Student: What surface of the target does this nanobody cover?

Tutor: On the addiction module toxin RelE from Cytophagia, it covers one face of a helix, the following loop and part of a strand, mixing hydrophobic and charged side chains. The complexes and binding outcomes here are all computed, with nothing measured.

Student: The target sequence is MNFNVRATLGFKRQLKKIVKKHPDMKGQIDKLIDVLTIEPSMGTPLGKDCFKIRLAIPSKNKGKSGGARVITHVKVLGEVVFLLSIYDKSEQDSVTDATLDTWIEDLSE

The starting nanobody is DVQLQASGGGSVQAGGSLRLSCVASQNIASLKAVGWYRQVPGSQRERVALIANDLKFYAGSVEGRFTISRDNAKNSIYLQMNNLKPEDSAVYYCRARNSREYWGQGTQVTVSS

Co-folded model of the target and the binder:
């Protein structure tokens, strides 16, 4: 079963900023999108059918403190994974439940 | 069909190391995802490590201590487990996937304090 992967406008803006600093992240995200079509529930559960995925930034140090984080939301019945956010862990802490609620509500628009 | 044979489990003291191996009956280069999962009795099976599309993913509890690798020439998937802790004790299963999902029979890892 293959899921569709859809990026939000917010995710696209954040990705553009990261790729500007780290051009090799575009390839990493392309690879992750392929993975998510067959592994939609990848990552650490955050609740609300959201997941946090640790993704290396190849031009930076290895390890979880030096990488990017991708936040997803999975709609199993719709067979779709939404890419909600991407951020450099060194520049942003984790995501709050209130922020997740806002992002999920915006998807129904 | 792909058949997977897992091995390398055993008993070790905390701080020790083990290397798990999983041999596939067919060429693993065509598999989209290969990985290791573990299960403690009474709990759901959890993903420990995964290779998919050349990306490696690890559970937070094992990151920095475990290393997944594949050797396509030997049709093998490995999990190097270093600095083992009692909470790592479980049955470990290898998994491979393309359009279908394939599982090994599991190998027991027991870490004593």
């Amino acid at each position: 079963m293959n899921f569709n992967v859809r990026a939000t406008l917010g995710f696209k803006r954040q990705l553009k900023k990261i790729v500007k600093k780290h051009p090799d992240m575009k390839g990493q995200i392309d690879k992750l999108i392929d993975v998510l079509t067959i592994e939609p529930s990848m990552g650490t559960p955050l609740g609300k059918d959201c997941f946090k995925i640790r993704l290396a930034i190849p031009s930076k140090n290895k390890g979880k403190s030096g990488g990017a984080r991708v936040i997803t939301h999975v709609k199993v019945l719709g067979e779709v994974v939404f890419l909600l956010s991407i951020y450099d862990k060194s520049e942003q802490d984790s995501v709050t439940d209130a922020t997740l609620d806002t992002w999920i509500e915006d998807l129904s628009e | 069909d792909v058949q997977l044979q897992a091995s390398g489990g055993g008993s070790v003291q905390a701080g020790g190391s083990l290397r798990l191996s999983c041999v596939a009956s067919q060429n693993i280069a065509s598999l989209k995802a290969v990985g290791w999962y573990r299960q403690v009795p009474g709990s759901q099976r959890e993903r420990v490590a995964l290779i998919a599309n050349d990306l490696k993913f690890y559970a937070g509890s094992v990151e920095g201590r475990f290393t997944i690798s594949r050797d396509n020439a030997k049709n093998s998937i490995y999990l190097q487990m270093n600095n083992l802790k009692p909470e790592d004790s479980a049955v470990y299963y290898c998994r491979a996937r393309n359009s279908r999902e394939y599982w090994g029979q599991g190998t027991q890892v027991t870490v004593s304090s």

Numbering is sequential along each chain, without an antibody scheme. Each variant is compared with the template, the best design so far.

Take the nanobody's alanine 33 to phenylalanine with leucine 55 to methionine. Ala33 in CDR1 grazes target Ile38 and Glu39; Leu55 in CDR2 rests against target Lys31, Leu32 and Leu55. Does the pair compromise binding?

Tutor: Yes, predicted binding falls sharply, and no reliable complex emerges. Phenylalanine may be too bulky, but the two effects cannot be separated.

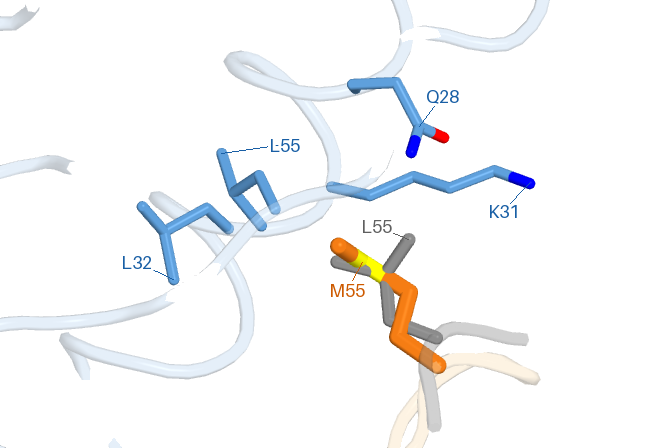
Leucine 55 to methionine near target Gln28, Lys31, Leu32 and Leu55, with the old side chain gray, the new orange and the target blue. Dashes in these pictures mark polar contacts in a single prediction; the text goes by what most predictions agree on, which may be fewer bonds.

Student: What would you expect from alanine 29 to serine? This CDR1 residue has no lasting target contact.

Tutor: Expect roughly unchanged binding. Serine makes no stable contact either, so the template stays.

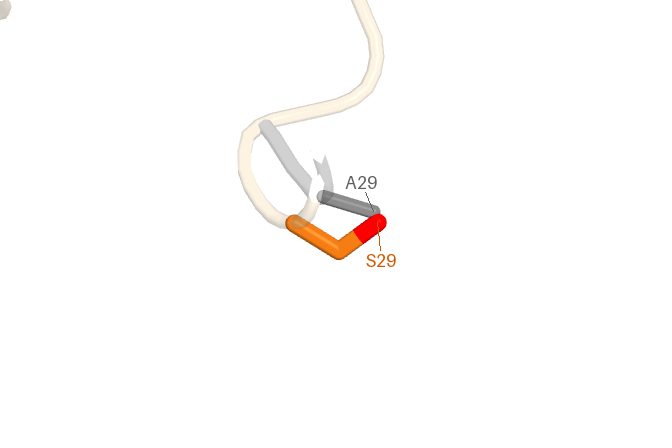
Alanine 29 to serine, with no target residue close enough to draw.

Student: Is alanine 33 to serine with glutamate 101 to valine a gain, a loss or neutral? Ala33 brushes target Ile38 and Glu39, while Glu101 in CDR3 has no regular partner.

Tutor: A predicted gain, and both substitutions enter the template. Ser33 hydrogen-bonds to target Glu39, and nanobody Arg47 gains a hydrogen bond to the backbone of target Ser41. Val101 stays unengaged. A small hydroxyl beside a carboxylate is a plausible cause, though neither substitution is isolated.

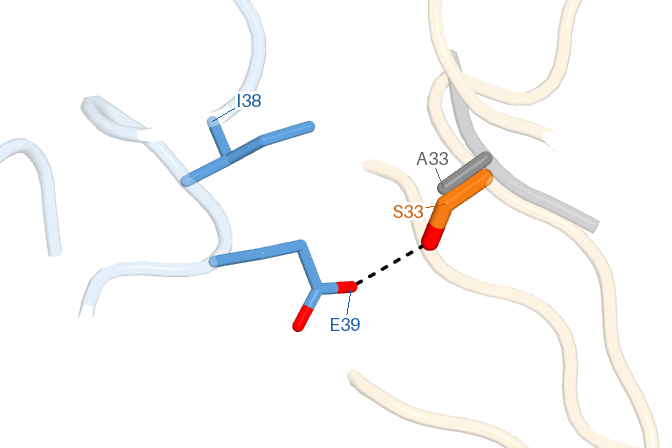
Alanine 33 to serine beside target Ile38 and Glu39.

Student: Summarise the effect of leucine 50 to valine, in CDR2. Leu50 lies against target Glu39 and Met42.

Tutor: Enhanced binding is predicted, so Val50 is carried forward. It keeps Met42 and no longer touches Glu39. The shorter side chain may leave that carboxylate more room for polar partners.

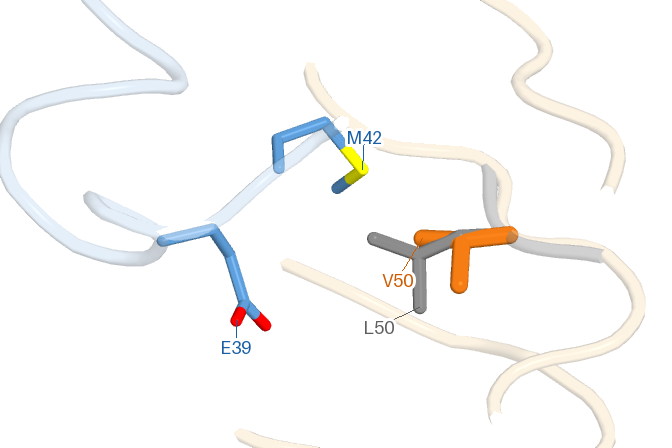
Leucine 50 to valine beside target Glu39 and Met42.

Student: Ser33 hydrogen-bonds to target Glu39. Does serine 33 to arginine compromise binding?

Tutor: Yes, severely in the prediction, which finds no dependable pose. Arginine complements the charge but probably cannot fit the space.

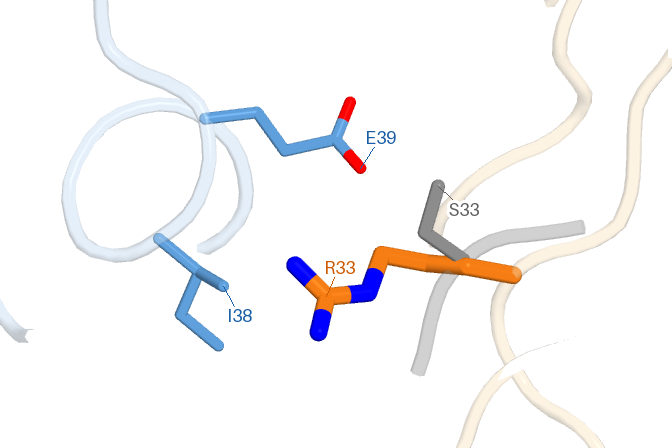
Serine 33 to arginine beside target Ile38 and Glu39.

Student: What about lysine 32 to leucine with asparagine 53 to aspartate? Lys32 in CDR1 leans on target Ile38. Asn53 in CDR2 touches target Lys31 and hydrogen-bonds to its backbone and to target Asp34.

Tutor: Expect much weaker binding, with no convincing complex. Aspartate loses the amide's hydrogen-bond donor and could repel Asp34, but removing the lysine may matter too.

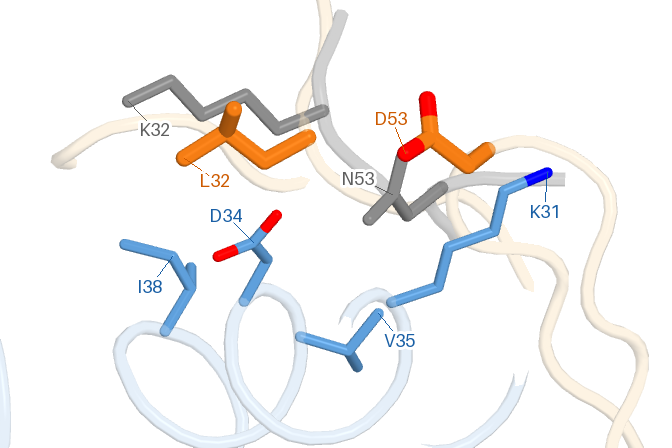
Asparagine 53 to aspartate and lysine 32 to leucine near target Lys31, Asp34, Val35 and Ile38.

Student: How would you label leucine 55 to proline with arginine 97 to leucine? Leu55 contacts target Lys31, Leu32 and Leu55; Arg97 in CDR3 hydrogen-bonds to the backbone of target Ile38.

Tutor: A large predicted loss, leaving the pose uncertain. Proline could distort CDR2, and leucine cannot make arginine's hydrogen bond; this pair alone doesn't say which matters.

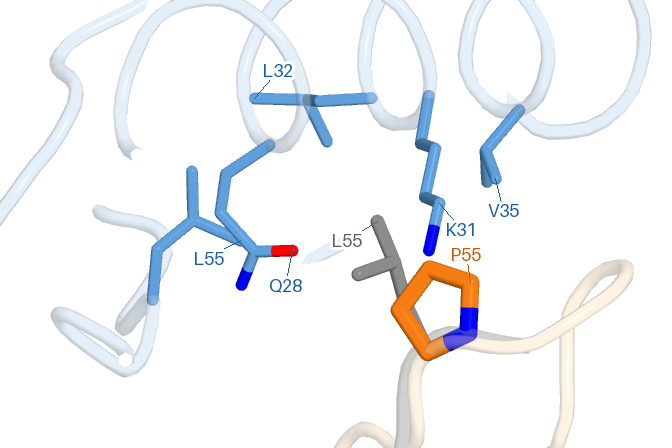
Leucine 55 to proline, overlaid on the template's pose, near target Gln28, Lys31, Leu32, Val35 and Leu55.

Student: What follows from alanine 29 to serine on the present template? Ala29 still lacks a steady contact.

Tutor: Essentially unaltered binding is predicted again. Serine finds no partner, and alanine stays.

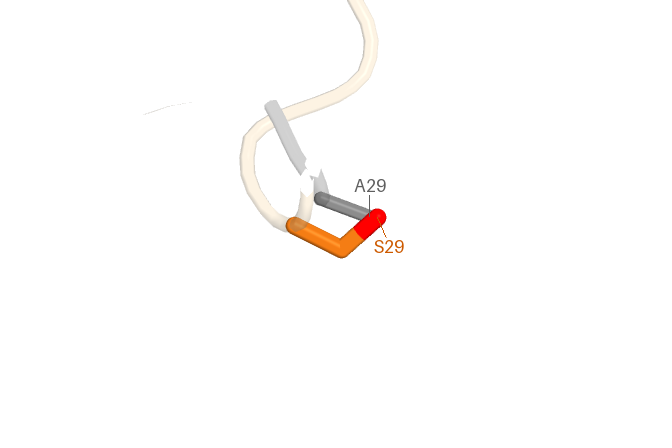
Alanine 29 to serine, with no target residue in drawing range.

Student: Ala52 in CDR2 sits against target Val35. Does alanine 52 to histidine compromise binding?

Tutor: Yes, the predicted drop is large. His52 reaches target Val35, Ile38 and Glu39, but nanobody Val50 loses target Met42, and nanobody Asn53 loses its hydrogen bond to target Asp34. The ring seems to wedge its neighbours away.

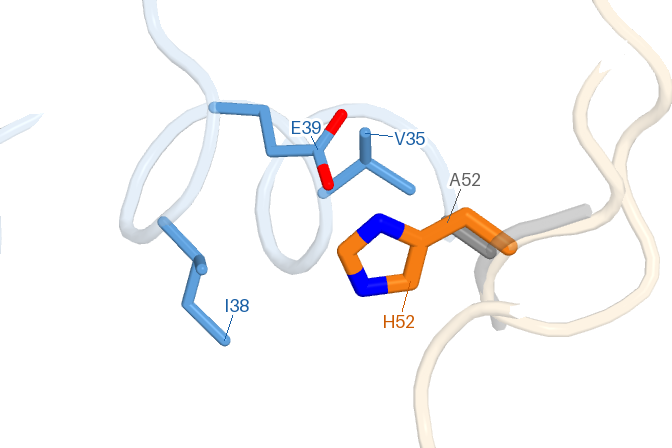
Alanine 52 to histidine beside target Val35, Ile38 and Glu39.

Student: What would you expect from leucine 31 to phenylalanine? The nanobody's Leu31, in CDR1, has no consistent target contact.

Tutor: Expect about the same binding. The ring doesn't engage the target either, so it isn't kept.

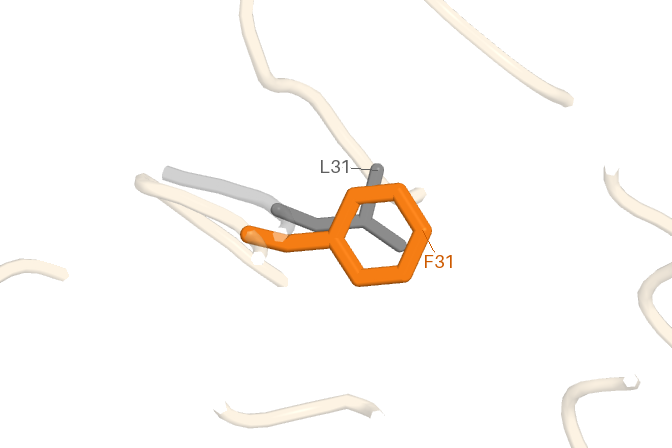
Leucine 31 to phenylalanine, with no target residue near enough to show.

Student: Classify aspartate 54 to tryptophan with phenylalanine 57 to tryptophan, both in CDR2. Asp54 skims target Lys31, and Phe57 nestles among target Leu32, Val35, Met42 and Ile53.

Tutor: A heavy predicted loss, without a trustworthy pose. Trp57 may overfill a hydrophobic patch that suits phenylalanine, although Trp54 could equally be responsible.

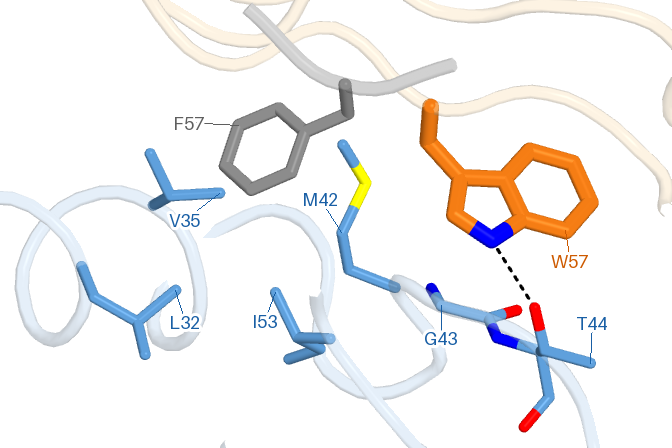
Phenylalanine 57 to tryptophan among target Leu32, Val35, Met42, Gly43, Thr44 and Ile53.

Student: Sum up arginine 97 to leucine alone. Arg97 hydrogen-bonds to the backbone of target Ile38.

Tutor: Predicted binding is about unchanged, and arginine stays. Leu97 packs against target Ile38 and Glu39, perhaps offsetting the lost bond. That points to Pro55 as the trouble in the earlier pair.

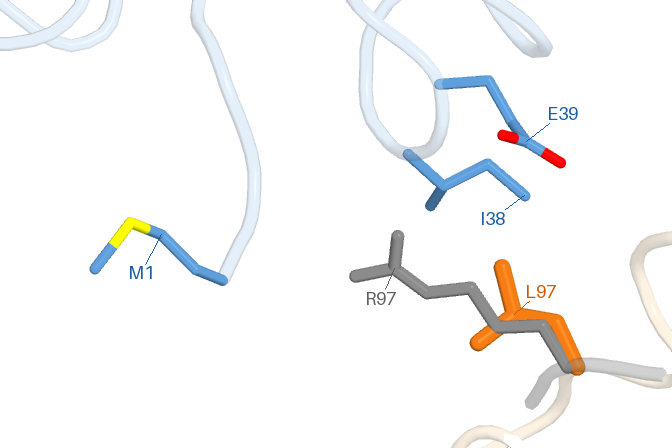
Arginine 97 to leucine near target Met1, Ile38 and Glu39.

Student: Asn53 touches target Lys31 and hydrogen-bonds to its backbone and to target Asp34. Does asparagine 53 to phenylalanine compromise binding?

Tutor: No, it is a predicted improvement, and Phe53 joins the template. The ring lies on target Asp34, Val35 and Ile38, and nanobody Arg97 now packs against Ile38 too. Covering this largely hydrophobic helix face apparently outweighs the lost hydrogen bonds.

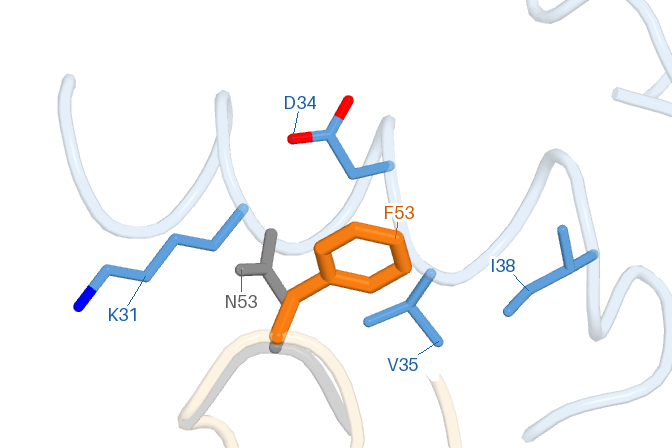
Asparagine 53 to phenylalanine near target Lys31, Asp34, Val35 and Ile38.

Student: And phenylalanine 53 to aspartate with arginine 95 to lysine? Phe53 covers target Asp34, Val35 and Ile38; Arg95 in CDR3 forms a salt bridge with target Glu39.

Tutor: Expect far weaker binding; no credible arrangement appears. Aspartate gives up the ring and brings like charges together, while lysine may pair less well with Glu39. Either could be the cause.

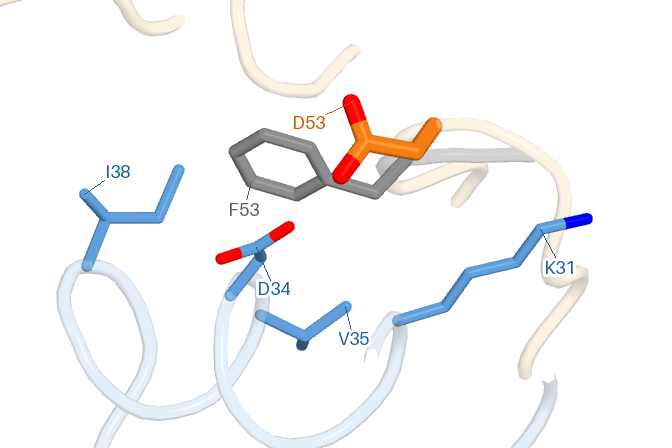
Phenylalanine 53 to aspartate, overlaid on the template's pose, near target Lys31, Asp34, Val35 and Ile38.

Student: The nanobody's Leu55 now contacts target Lys31 and Leu32. Is leucine 55 to tryptophan a gain, a loss or neutral?

Tutor: A steep predicted loss, with no reliable docking. The broad indole probably doesn't fit where leucine tucks against the helix.

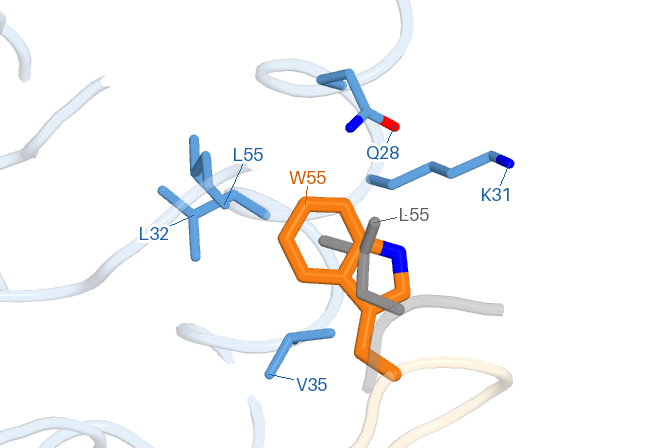
Leucine 55 to tryptophan near target Gln28, Lys31, Leu32, Val35 and Leu55.

Student: What is the consequence of phenylalanine 53 to leucine? The ring rests on target Asp34, Val35 and Ile38.

Tutor: Greatly reduced predicted binding. Leucine touches the same residues, but nanobody Arg97 stops packing against target Ile38. Hydrophobicity alone seems insufficient; the ring's flat breadth may matter.

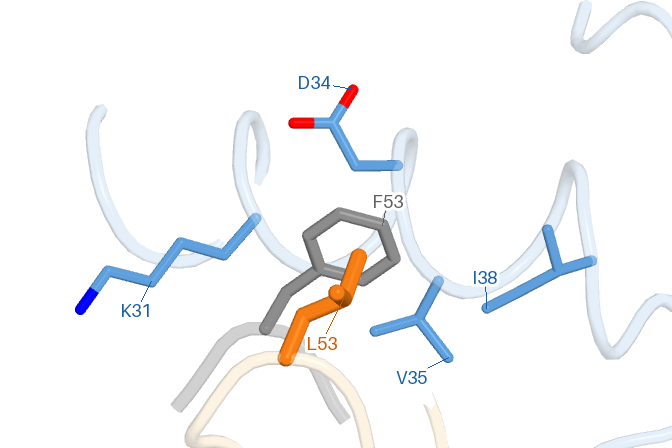
Phenylalanine 53 to leucine near target Lys31, Asp34, Val35 and Ile38.

Student: Does phenylalanine 53 to tyrosine with leucine 55 to proline compromise binding? Phe53 meets target Asp34, Val35 and Ile38, and Leu55 meets target Lys31 and Leu32.

Tutor: Yes, badly in the prediction, with the pose unresolved. Proline is already suspect, so this says little about tyrosine.

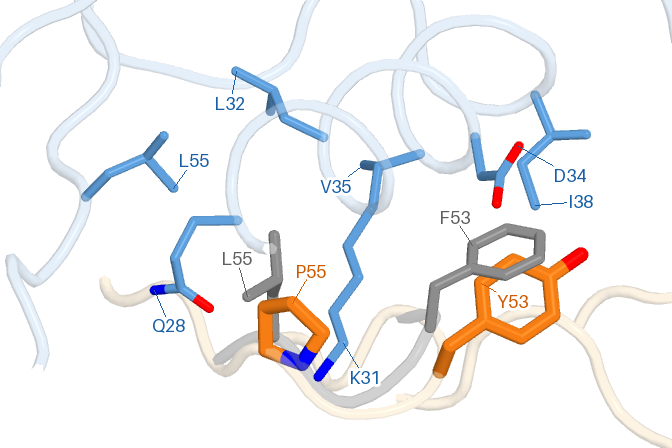
Phenylalanine 53 to tyrosine and leucine 55 to proline, overlaid on the template's pose, near target Gln28, Lys31, Leu32, Asp34, Val35, Ile38 and Leu55.

Student: What would you expect from lysine 32 to leucine alone? Lys32 now only grazes target Ile38.

Tutor: Expect much weaker binding, with no well-defined complex. So faint a contact doesn't explain that; lysine may support the loop's shape or a favorable charge. The earlier loss with Asp53 therefore need not come from aspartate.

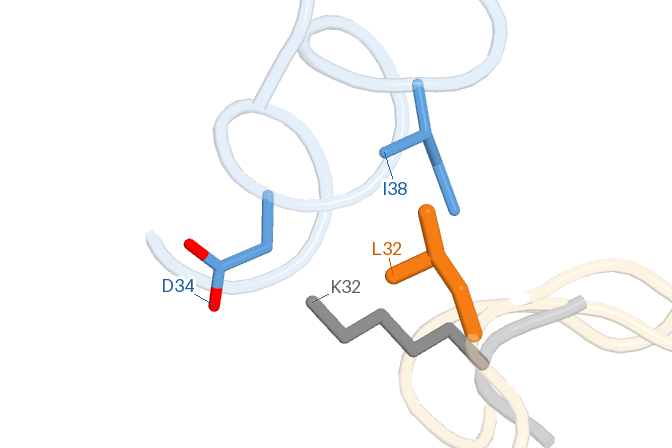
Lysine 32 to leucine, overlaid on the template's pose, near target Asp34 and Ile38.

Student: How would you label serine 33 to threonine? Ser33 hydrogen-bonds to target Glu39.

Tutor: A large predicted loss. Thr33 keeps that bond and packs against target Ile38 and Glu39, while nanobody Asp54 gains packing and a salt bridge with target Lys31. These contacts don't explain the drop, though the extra methyl may crowd a tight site.

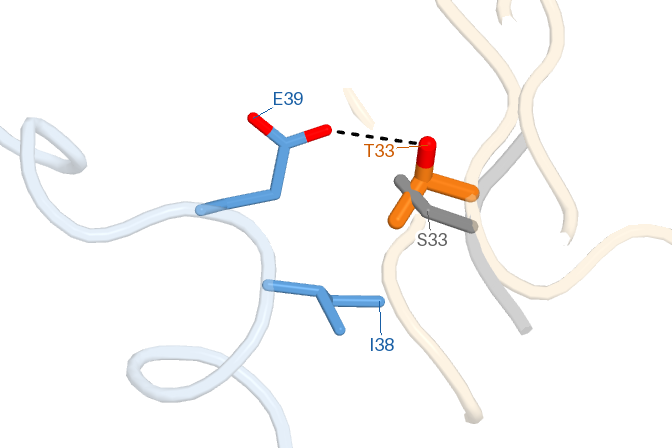
Serine 33 to threonine beside target Ile38 and Glu39.

Student: Which design is best overall?

Tutor: The template carrying alanine 33 to serine, leucine 50 to valine, asparagine 53 to phenylalanine and glutamate 101 to valine. It is predicted to bind far better than the starting nanobody, with a confidently modelled interface.

Its sequence is DVQLQASGGGSVQAGGSLRLSCVASQNIASLKSVGWYRQVPGSQRERVAVIAFDLKFYAGSVEGRFTISRDNAKNSIYLQMNNLKPEDSAVYYCRARNSRVYWGQGTQVTVSS

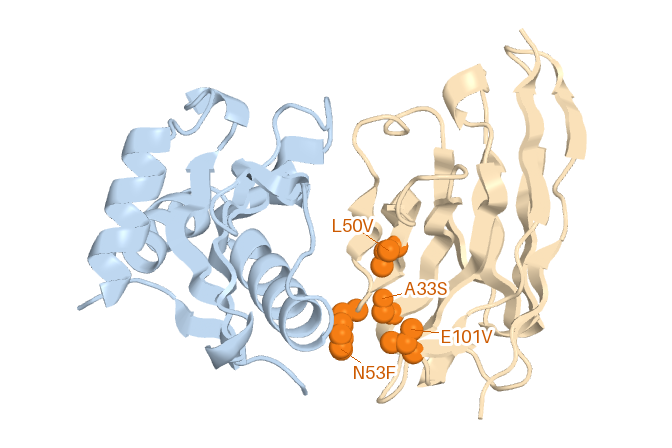
The whole final complex, with the target pale blue, the nanobody pale orange and side chains that differ from the start as orange spheres.

Student: So what does this target want from a binder?

Tutor: The predictions favor closely fitted hydrophobic side chains from CDR2: Phe53 over target Asp34, Val35 and Ile38; Leu55 against target Lys31 and Leu32; and Phe57 among target Leu32, Val35, Met42 and Ile53. Small residues suit the neighbouring positions, with Ala52 on target Val35 and Val50 on target Met42, which framework Arg47 also touches.

Polar partners complete the modelled interface. Nanobody Ser33 and Arg95 engage target Glu39, and framework Glu63 forms a salt bridge with target Arg54. Nanobody Arg97 holds target Ile38, though leucine did about as well there before Phe53 arrived.

On the nanobody, the predictions favor keeping Lys32 and avoiding anything larger than serine at 33, histidine at 52, leucine in place of Phe53, and tryptophan or probably proline at 55. The substitutions at 29 and 31 make little difference, and extra contacts count for little when the side chain fits poorly.